A helical minibinder against translation initiation factor 5A

This site on translation initiation factor 5A from Saccharolobus islandicus posed a mixed chemical problem. Its strands exposed hydrophobic side chains among charged ones, next to a short acidic stretch, so a binder had to cover nonpolar surface while accommodating charges of both signs.

Target sequence: MSITYTTVGELKVGSYVVIDGEPCRVVEVTKAKTGKHGSAKANVVAIGVFSGAKKTLMAPVDQQVEVPIIEKHIGQIIADMGDKIQVMDLETYETFEIEKPTEDELASKIRPNAELEYWEIMGRRKIVRVK

Starting binder, 68 residues: METALQRAARRLLEFLDRASDKSMEEIDAYVAAYSIVRKGGPYEEGVDEGALERWVEEVERRLERRAQ

Co-folded model of the target and the binder:
């Protein structure tokens, strides 16, 4: 439910892939043949969605890789707790605490009752937009 | 020779590489800038230079605010 599968060779810039157990977004794919009888290999550069770190993967193009399933949700801020906020999912009514985003665009809009969009990816949540 | 767009994209990458917490919009900008720096062209058809330059300007404004 949290992941599906594809091959390294199907990855494109902007695809999502799991590297080192973290969902990442692909920024570059470079392919090279390894001789006439060898399978082609790809060098994949990606950015971790949660860590923000640049990661790389080099593997044969036909090697299986995990693709994270991204669940998109709408929530509402119900409390400001200082370094965290409490959010309620508007479909399920589940509440949870999450670290306040530090990005100026998001942080400036944090206030009680504000609606936000968040993604759930491999059991972790990321605030994507605050209305 | 590096173009003005490639230089702007490189500056954006350098700023974003130092940020540990990136918004999804910043990740999108990273992908576009990386493509421009590495391949010499826009990441996707239709990406324009003005949008990237506006991202660079916004990032520089944020950096100036933090340096106060």
């Amino acid at each position: 439910m949290s992941i599906t599968y594809t091959t390294v060779g199907e990855l494109k810039v902007g695809s999502y892939v799991v590297i080192d157990g973290e969902p990442c977004r692909v920024v570059e794919v470079t392919k090279a043949k390894t001789g006439k009888h060898g399978s082609a290999k790809a060098n994949v550069v990606a950015i971790g969605v949660f860590s923000g770190a640049k990661k790389t993967l080099m593997a044969p193009v036909d090697q299986q890789v995990e693709v994270p399933i991204i669940e998109k949700h709408i929530g509402q801020i119900i409390a400001d707790m200082g370094d965290k906020i409490q959010v309620m999912d508007l479909e399920t009514y589940e509440t949870f605490e999450i670290e306040k985003p530090t990005e100026d665009e998001l942080a400036s809009k944090i206030r009680p009752n504000a609606e936000l969009e968040y993604w759930e990816i491999m059991g972790r949540r990321k605030i994507v937009r605050v209305k | 020779m590096e173009t003005a767009l490639q230089r702007a994209a490189r500056r954006l990458l350098e700023f974003l590489d130092r940020a540990s917490d990136k918004s999804m919009e910043e990740i999108d900008a990273y992908v576009a800038a990386y493509s421009i720096v590495r391949k010499g062209g826009p990441y996707e058809e239709g990406v324009d230079e003005g949008a990237l330059e506006r991202w660079v300007e916004e990032v520089e404004r944020r950096l100036e605010r933090r340096a106060q």

All structures and outcomes here were predictions, with no affinity measurements behind them.

Initially, the binder's second helix lay across the strands, with its Met24 against target Tyr16, Trp119, Lys126 and Val128. Binder Asp28 and Arg38 paired with target Arg25 and Glu28, respectively, and the third helix reached the acidic stretch. Each round mutated the best design so far, called the reference.

1. D21W and S23K changed the binder loop before the second helix, where Asp21 had no steady partner and Ser23 rested against target Glu103. The variant was inferior by the score and was dropped. It could not be placed confidently, perhaps because the loop had too little room for the larger side chains.

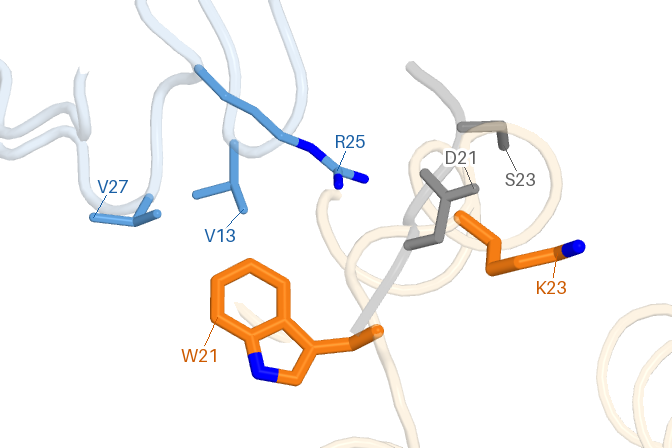
D21W and S23K with target Val13, Arg25 and Val27, the earlier binder overlaid on the new pose (old side chains gray, new ones orange, target residues blue). These views use one predicted model apiece and draw its polar contacts as dashes; the text follows the consensus of the predictions, so the two can differ.

2. E25D shortened binder Glu25, which sat near the like charge of target Glu105, and R62K replaced a third-helix arginine that grazed the same residue. The pair was predicted to be beneficial and became the reference. Binder Asp25 made no steady contact, while Lys62 lay against target Asp104 in a salt bridge. Reduced repulsion or the new ion pair could have accounted for the gain.

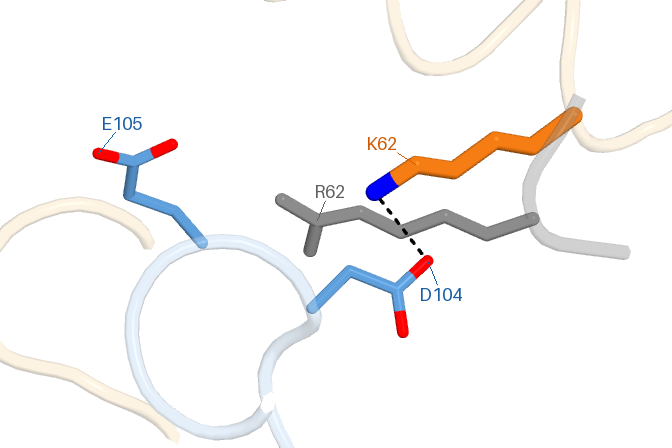
R62K with target Asp104 and Glu105.

3. G41K altered a loop glycine without target contacts, and K62R replaced the lysine paired with target Asp104. The effect was predicted to be roughly neutral, so the reference stayed. Binder Lys41 found no partner, while Arg62 bridged to target Glu103 and Glu105. The acidic stretch seemed to accept either cation.

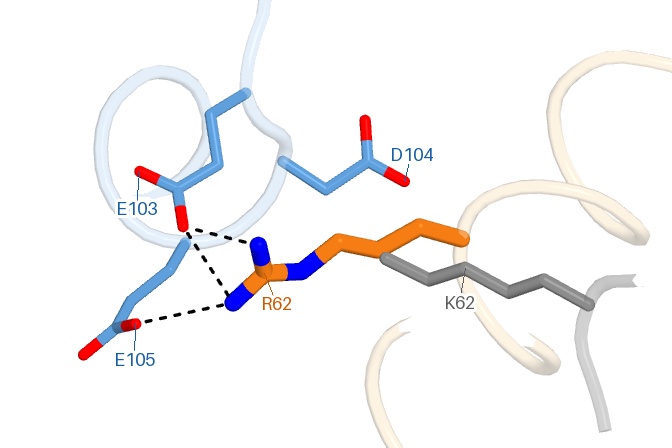
K62R with target Glu103, Asp104 and Glu105, the earlier binder overlaid on the new pose.

4. E14A, D21N and Y30R came together. Binder Glu14, in the first helix, had no partner, Asp21 bonded to target Thr102 and Lys126, and binder Tyr30 covered target Val27 and Ile47. The result was far inferior by the score, and no reliable pose emerged. Losing a salt bridge and putting charge over nonpolar residues were both plausible causes.

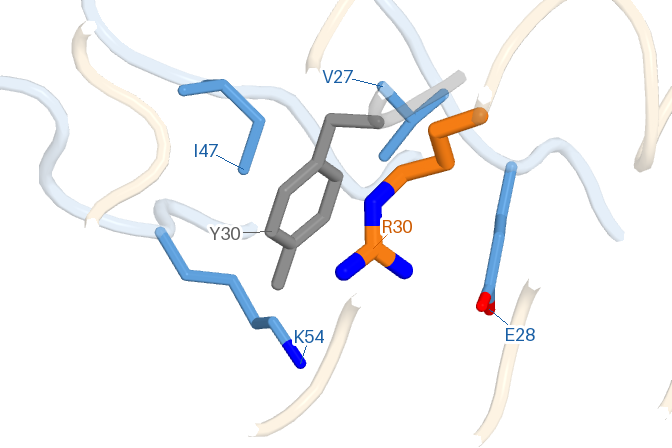
Y30R with target Val27, Glu28, Ile47 and Lys54.

5. S23Y, I27M and V47W replaced the serine beside target Glu103, a second-helix isoleucine on target Arg25, Ile47 and Val49, and a binder loop valine without contacts. They were predicted to be strongly deleterious. The binder's placement became uncertain, possibly through crowding in the loop or loss of the isoleucine's branched shape.

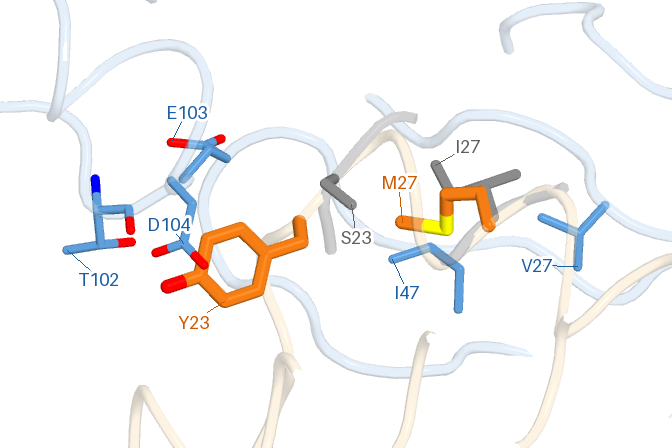
I27M and S23Y with target Val27, Ile47 and Thr102 to Asp104, the earlier binder overlaid.

6. E26T removed an acid lying against target Glu103, E60L changed a third-helix residue without contacts, and K62R exchanged the partner of target Asp104. This design was far inferior by the score and had no dependable pose. Since binder Arg62 had been tolerated before, suspicion fell on the other mutations, although the contacts did not explain the loss.

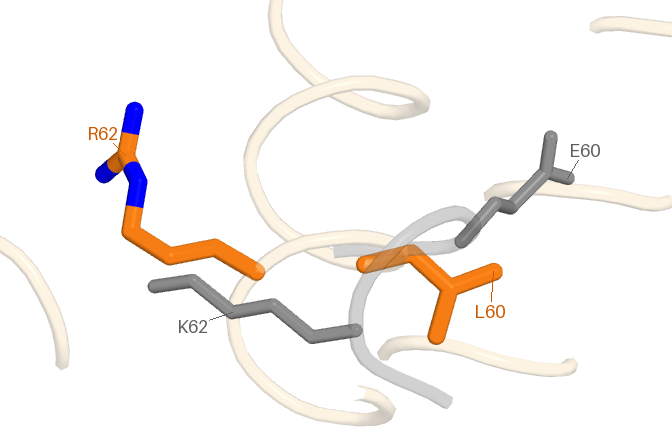
K62R and E60L, the earlier binder overlaid, with no target residue close enough to draw.

7. F15L, D25E and E53R changed one residue in each helix, none in steady contact with the target. The combination was superior by the score and was carried forward. The new side chains also lacked partners, but binder Arg61 and Arg65 gained salt bridges to target Asp104, and the latter arginine bonded to the backbone of target Thr102. The benefit was probably indirect, and it suggested that shortening binder Glu25 had not been essential.

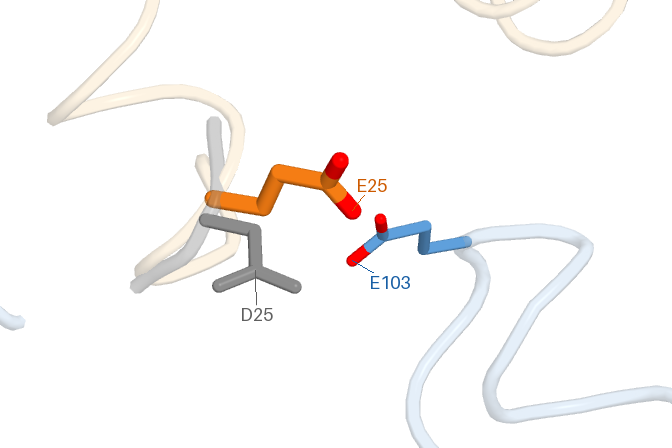
D25E with target Glu103.

8. S23Y replaced the serine now hydrogen-bonded to target Glu103, and M24L the methionine among target Tyr16, Trp119, Lys126 and Val128. Together they were predicted to be strongly deleterious, leaving no trustworthy pose. Tyrosine may have been too bulky, or leucine unable to match methionine's flexible reach.

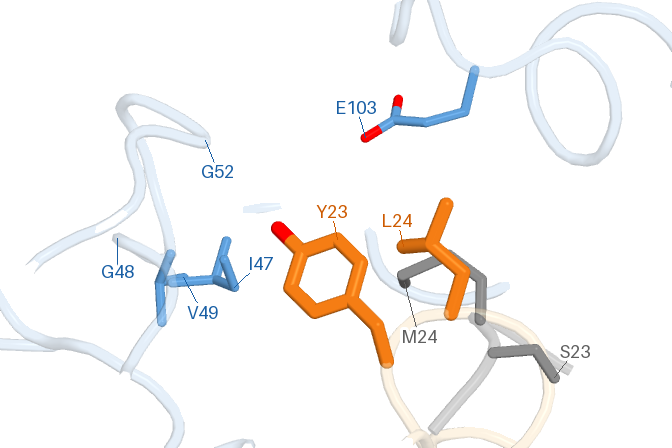
S23Y and M24L with target Ile47, Val49, Gly52 and Glu103, the earlier binder overlaid.

9. G41K, in a loop, joined G50E and A67L in the third helix, all at positions without steady target contacts. The variant was far superior by the score and became the reference. None of the new residues engaged the target. Elsewhere, binder Val31 met target Arg25 and binder Lys62 paired with target Glu105, while binder Met24 and Ile27 left target Tyr16 and Ile47, respectively. Replacing flexible glycines may have steadied the fold, but the contacts alone did not explain so large a gain.

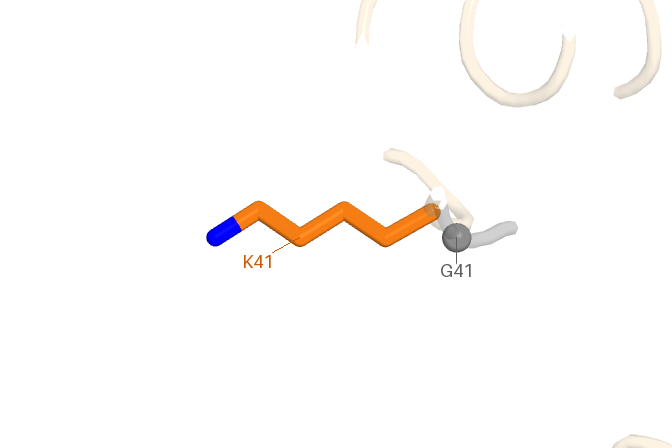
G41K, with no target residue close enough to draw.

10. S20T changed a loop serine that brushed target Ser51 and Gly52, and I27F the isoleucine on target Arg25 and Val49. The pair was far inferior by the score. Binder Thr20 remained peripheral, while Phe27 kept target Arg25 but traded Val49 for Ile47, and binder Val31 lost its contact with target Arg25. The ring may have disturbed the seating of the helix.

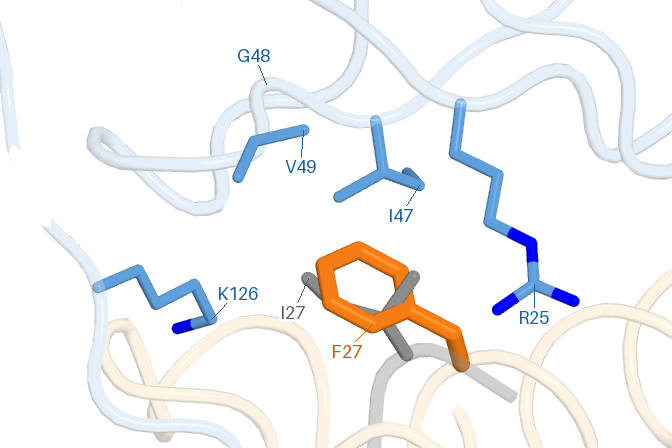
I27F with target Arg25, Ile47, Gly48, Val49 and Lys126.

11. S23E and K62Y replaced the hydrogen-bond partner of target Glu103 and the salt-bridge partner of target Glu105. They were predicted to be strongly deleterious, and the complex could not be modelled with confidence. Adding an acid while removing a cation probably suited this acidic stretch poorly.

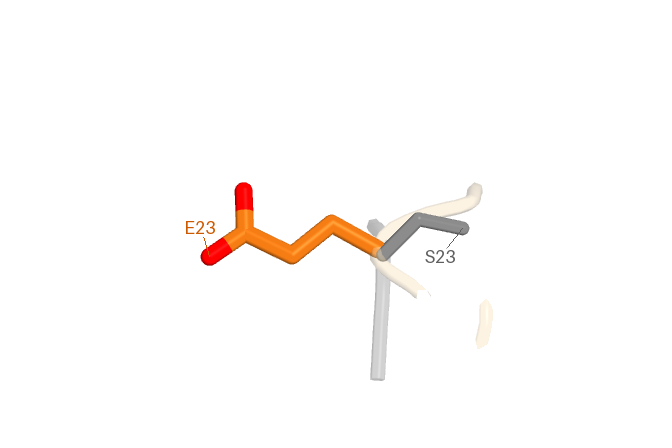
S23E, the earlier binder overlaid, with no target residue close enough to draw.

12. S20E, D28E and K39L changed the serine near target Ser51 and Gly52, the aspartate paired with target Arg25, and a lysine grazing target Glu28. By the score, the result was far inferior. Binder Glu20 stayed marginal and Leu39 leaned on target Glu28, but the binder's own Glu28 hardly reached target Arg25, and binder Arg38 lost its salt bridge. The aspartate's ion pair may have depended on length as well as charge.

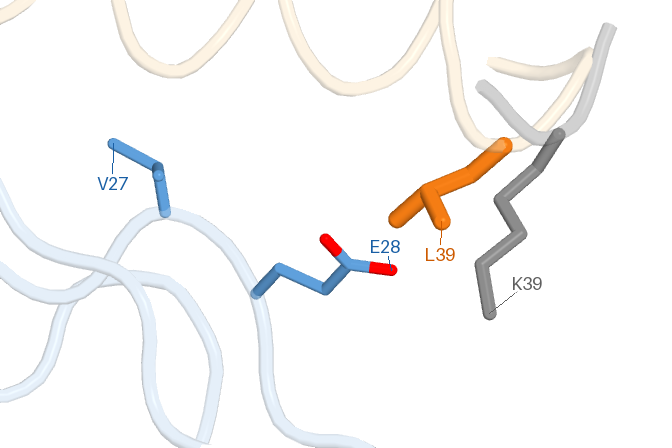
K39L with target Val27 and Glu28.

13. K22Y replaced a loop lysine bonded to the backbone of target Gly52, while Y34E and Y43H replaced tyrosines lying on target Val27 and Glu28, and on target Val13, respectively. The set was predicted to be about neutral and was not kept. In a shifted pose, binder Tyr22 lay on target Ile47 and Lys54 and made a main-chain hydrogen bond with target Gly52. Binder Glu34 touched target Val13 near the like charge of target Glu28, and binder His43 made only slight contact. Gains around the new tyrosine may have offset losses elsewhere.

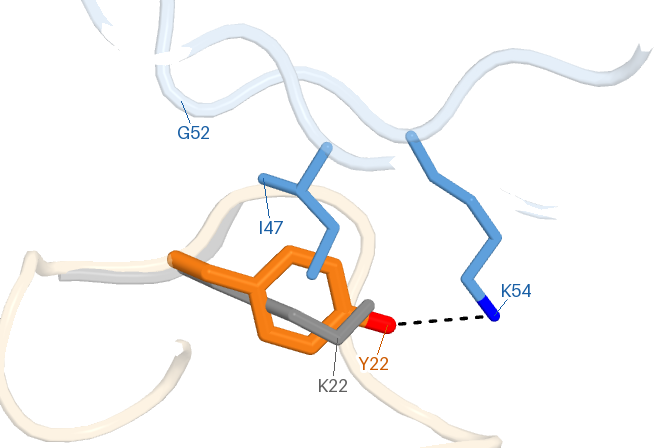
K22Y with target Ile47, Gly52 and Lys54, the earlier binder overlaid.

14. D21W and V31F put aromatic rings in place of an aspartate skimming target Phe50 and Lys126 and a second-helix valine against target Arg25. The design was far inferior by the score. With no convincing pose to inspect, excess bulk at either position was only a plausible explanation.

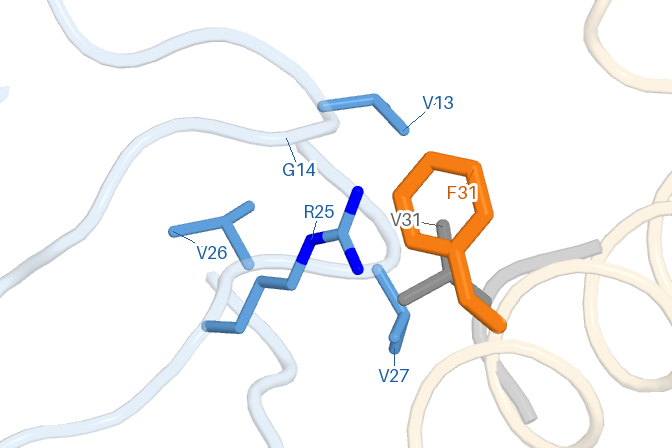
V31F with target Val13, Gly14 and Arg25 to Val27.

15. S20L changed the serine bordering target Ser51 and Gly52, and Y34D the tyrosine over target Val27 and Glu28. These were predicted to be strongly deleterious, and the binder found no reliable placement. A short acid may have lost packing and repelled target Glu28, although glutamate had been tolerated here alongside different mutations.

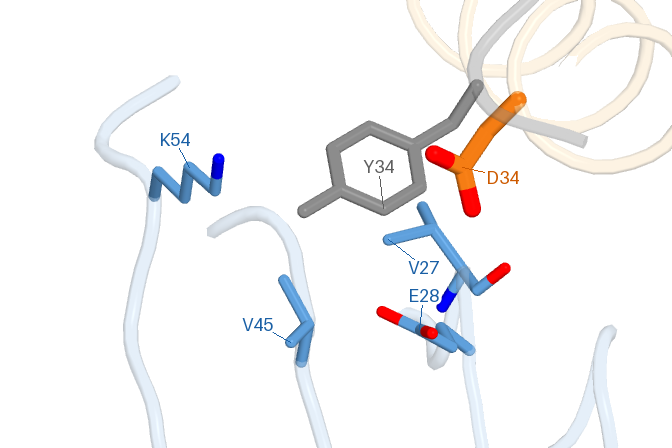
Y34D with target Val27, Glu28, Val45 and Lys54.

16. A19E and K22H altered loop residues that respectively grazed and hydrogen-bonded to target Gly52, while R66Q replaced a third-helix arginine on target Thr102 and Glu103. The variant was far inferior by the score, with an unresolved pose. Lost hydrogen bonds or a more negative binder could have been responsible.

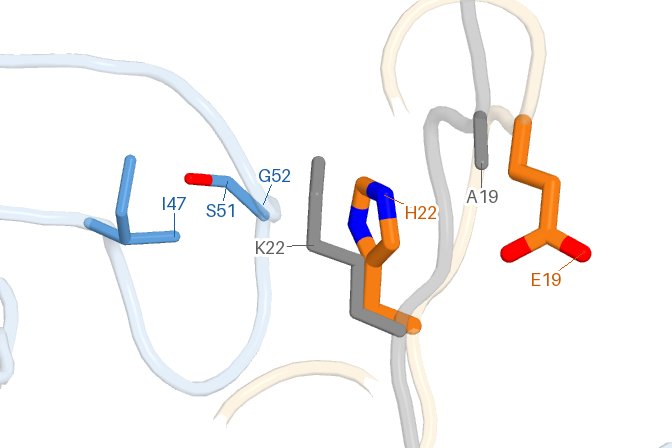
K22H and A19E with target Ile47, Ser51 and Gly52.

17. S20Q, S23K and R38K changed the serine near target Ser51, the serine bonded to target Glu103, and the arginine paired with target Glu28. They were predicted to be strongly deleterious, and no credible pose remained. Lysine should have complemented target Glu103, so size may have mattered more than charge at binder position 23, though that mutation was never isolated.

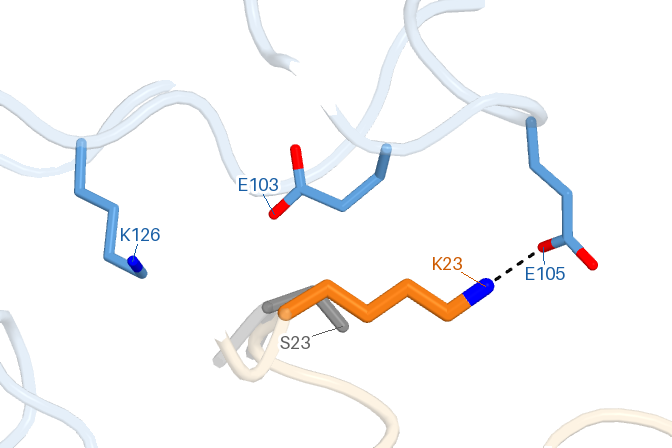
S23K with target Glu103, Glu105 and Lys126.

18. K22L and K39N removed the lysine bonded to the backbone of target Gly52 and the lysine grazing target Glu28. The pair was far inferior by the score. Binder Leu22 lay against target Ile47 and Gly52 and kept its main-chain bond to target Lys126, but the hydrogen bond to target Gly52 was gone. Binder Asn39 had no partner, and Lys62 lost its salt bridge. Both lysine and tyrosine had bonded to that glycine, suggesting that packing alone was insufficient.

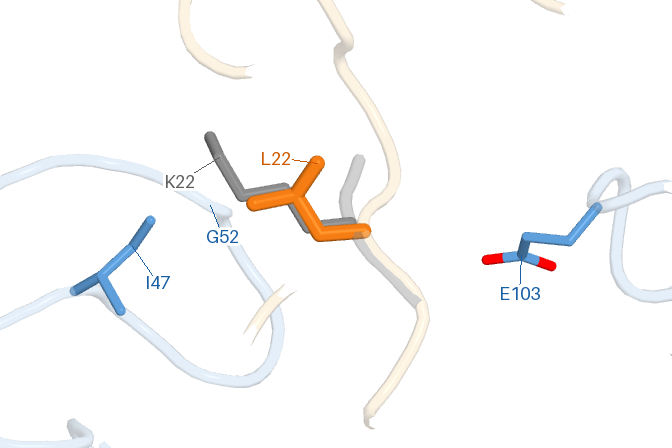
K22L with target Ile47, Gly52 and Glu103.

19. M24W, Y30V and Y34K changed the methionine on target Trp119, Lys126 and Val128 and both tyrosines covering target Val27. The combination was predicted to be strongly deleterious and gave no secure placement. Tryptophan may have overfilled the methionine's site, while removing the rings probably uncovered nonpolar surface.

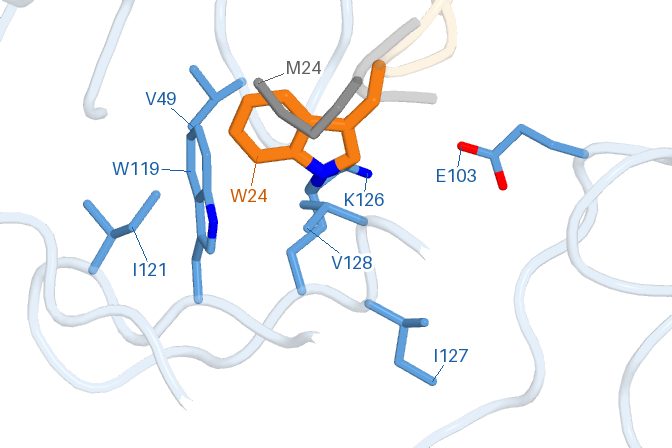
M24W with target Val49, Trp119, Ile121, Lys126 and Val128.

The best design came from round 9 and was far superior to the start by the score, with a confidently predicted interface. It carried F15L, G41K, G50E, E53R, R62K and A67L, with binder Glu25 restored.

Final sequence: METALQRAARRLLELLDRASDKSMEEIDAYVAAYSIVRKGKPYEEGVDEEALRRWVEEVERKLERRLQ

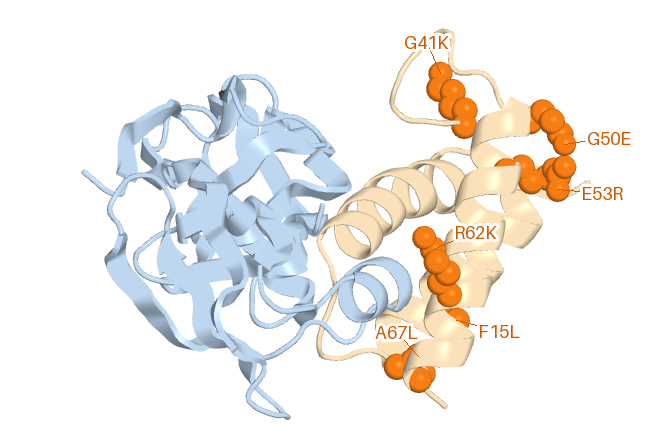
The final complex, with the target pale blue, the binder pale orange and side chains that differ from the start as orange spheres.

The predictions favored keeping the binder's second-helix face: flexible Met24 against target Trp119 and Val128, compact Ile27 and Val31 beside target Arg25, and aromatic Tyr30 and Tyr34 over target Val27. Around it, they favored a short acid at binder position 28 for target Arg25, arginine at 38 for target Glu28, and cations at 62, 65 and 66 along target Thr102 to Glu105. In the binder loop, they favored a small hydrogen-bonding serine at 23 and a residue at 22 that bonded to the backbone of target Gly52.

Designs with added bulk at binder positions 21, 23, 27 or 31, or less positive charge facing the acidic stretch, were predicted to fare poorly, although mutations always came in groups and individual blame remained an inference. The largest predicted gain came from mutations outside the contact surface, possibly by supporting the interface already there.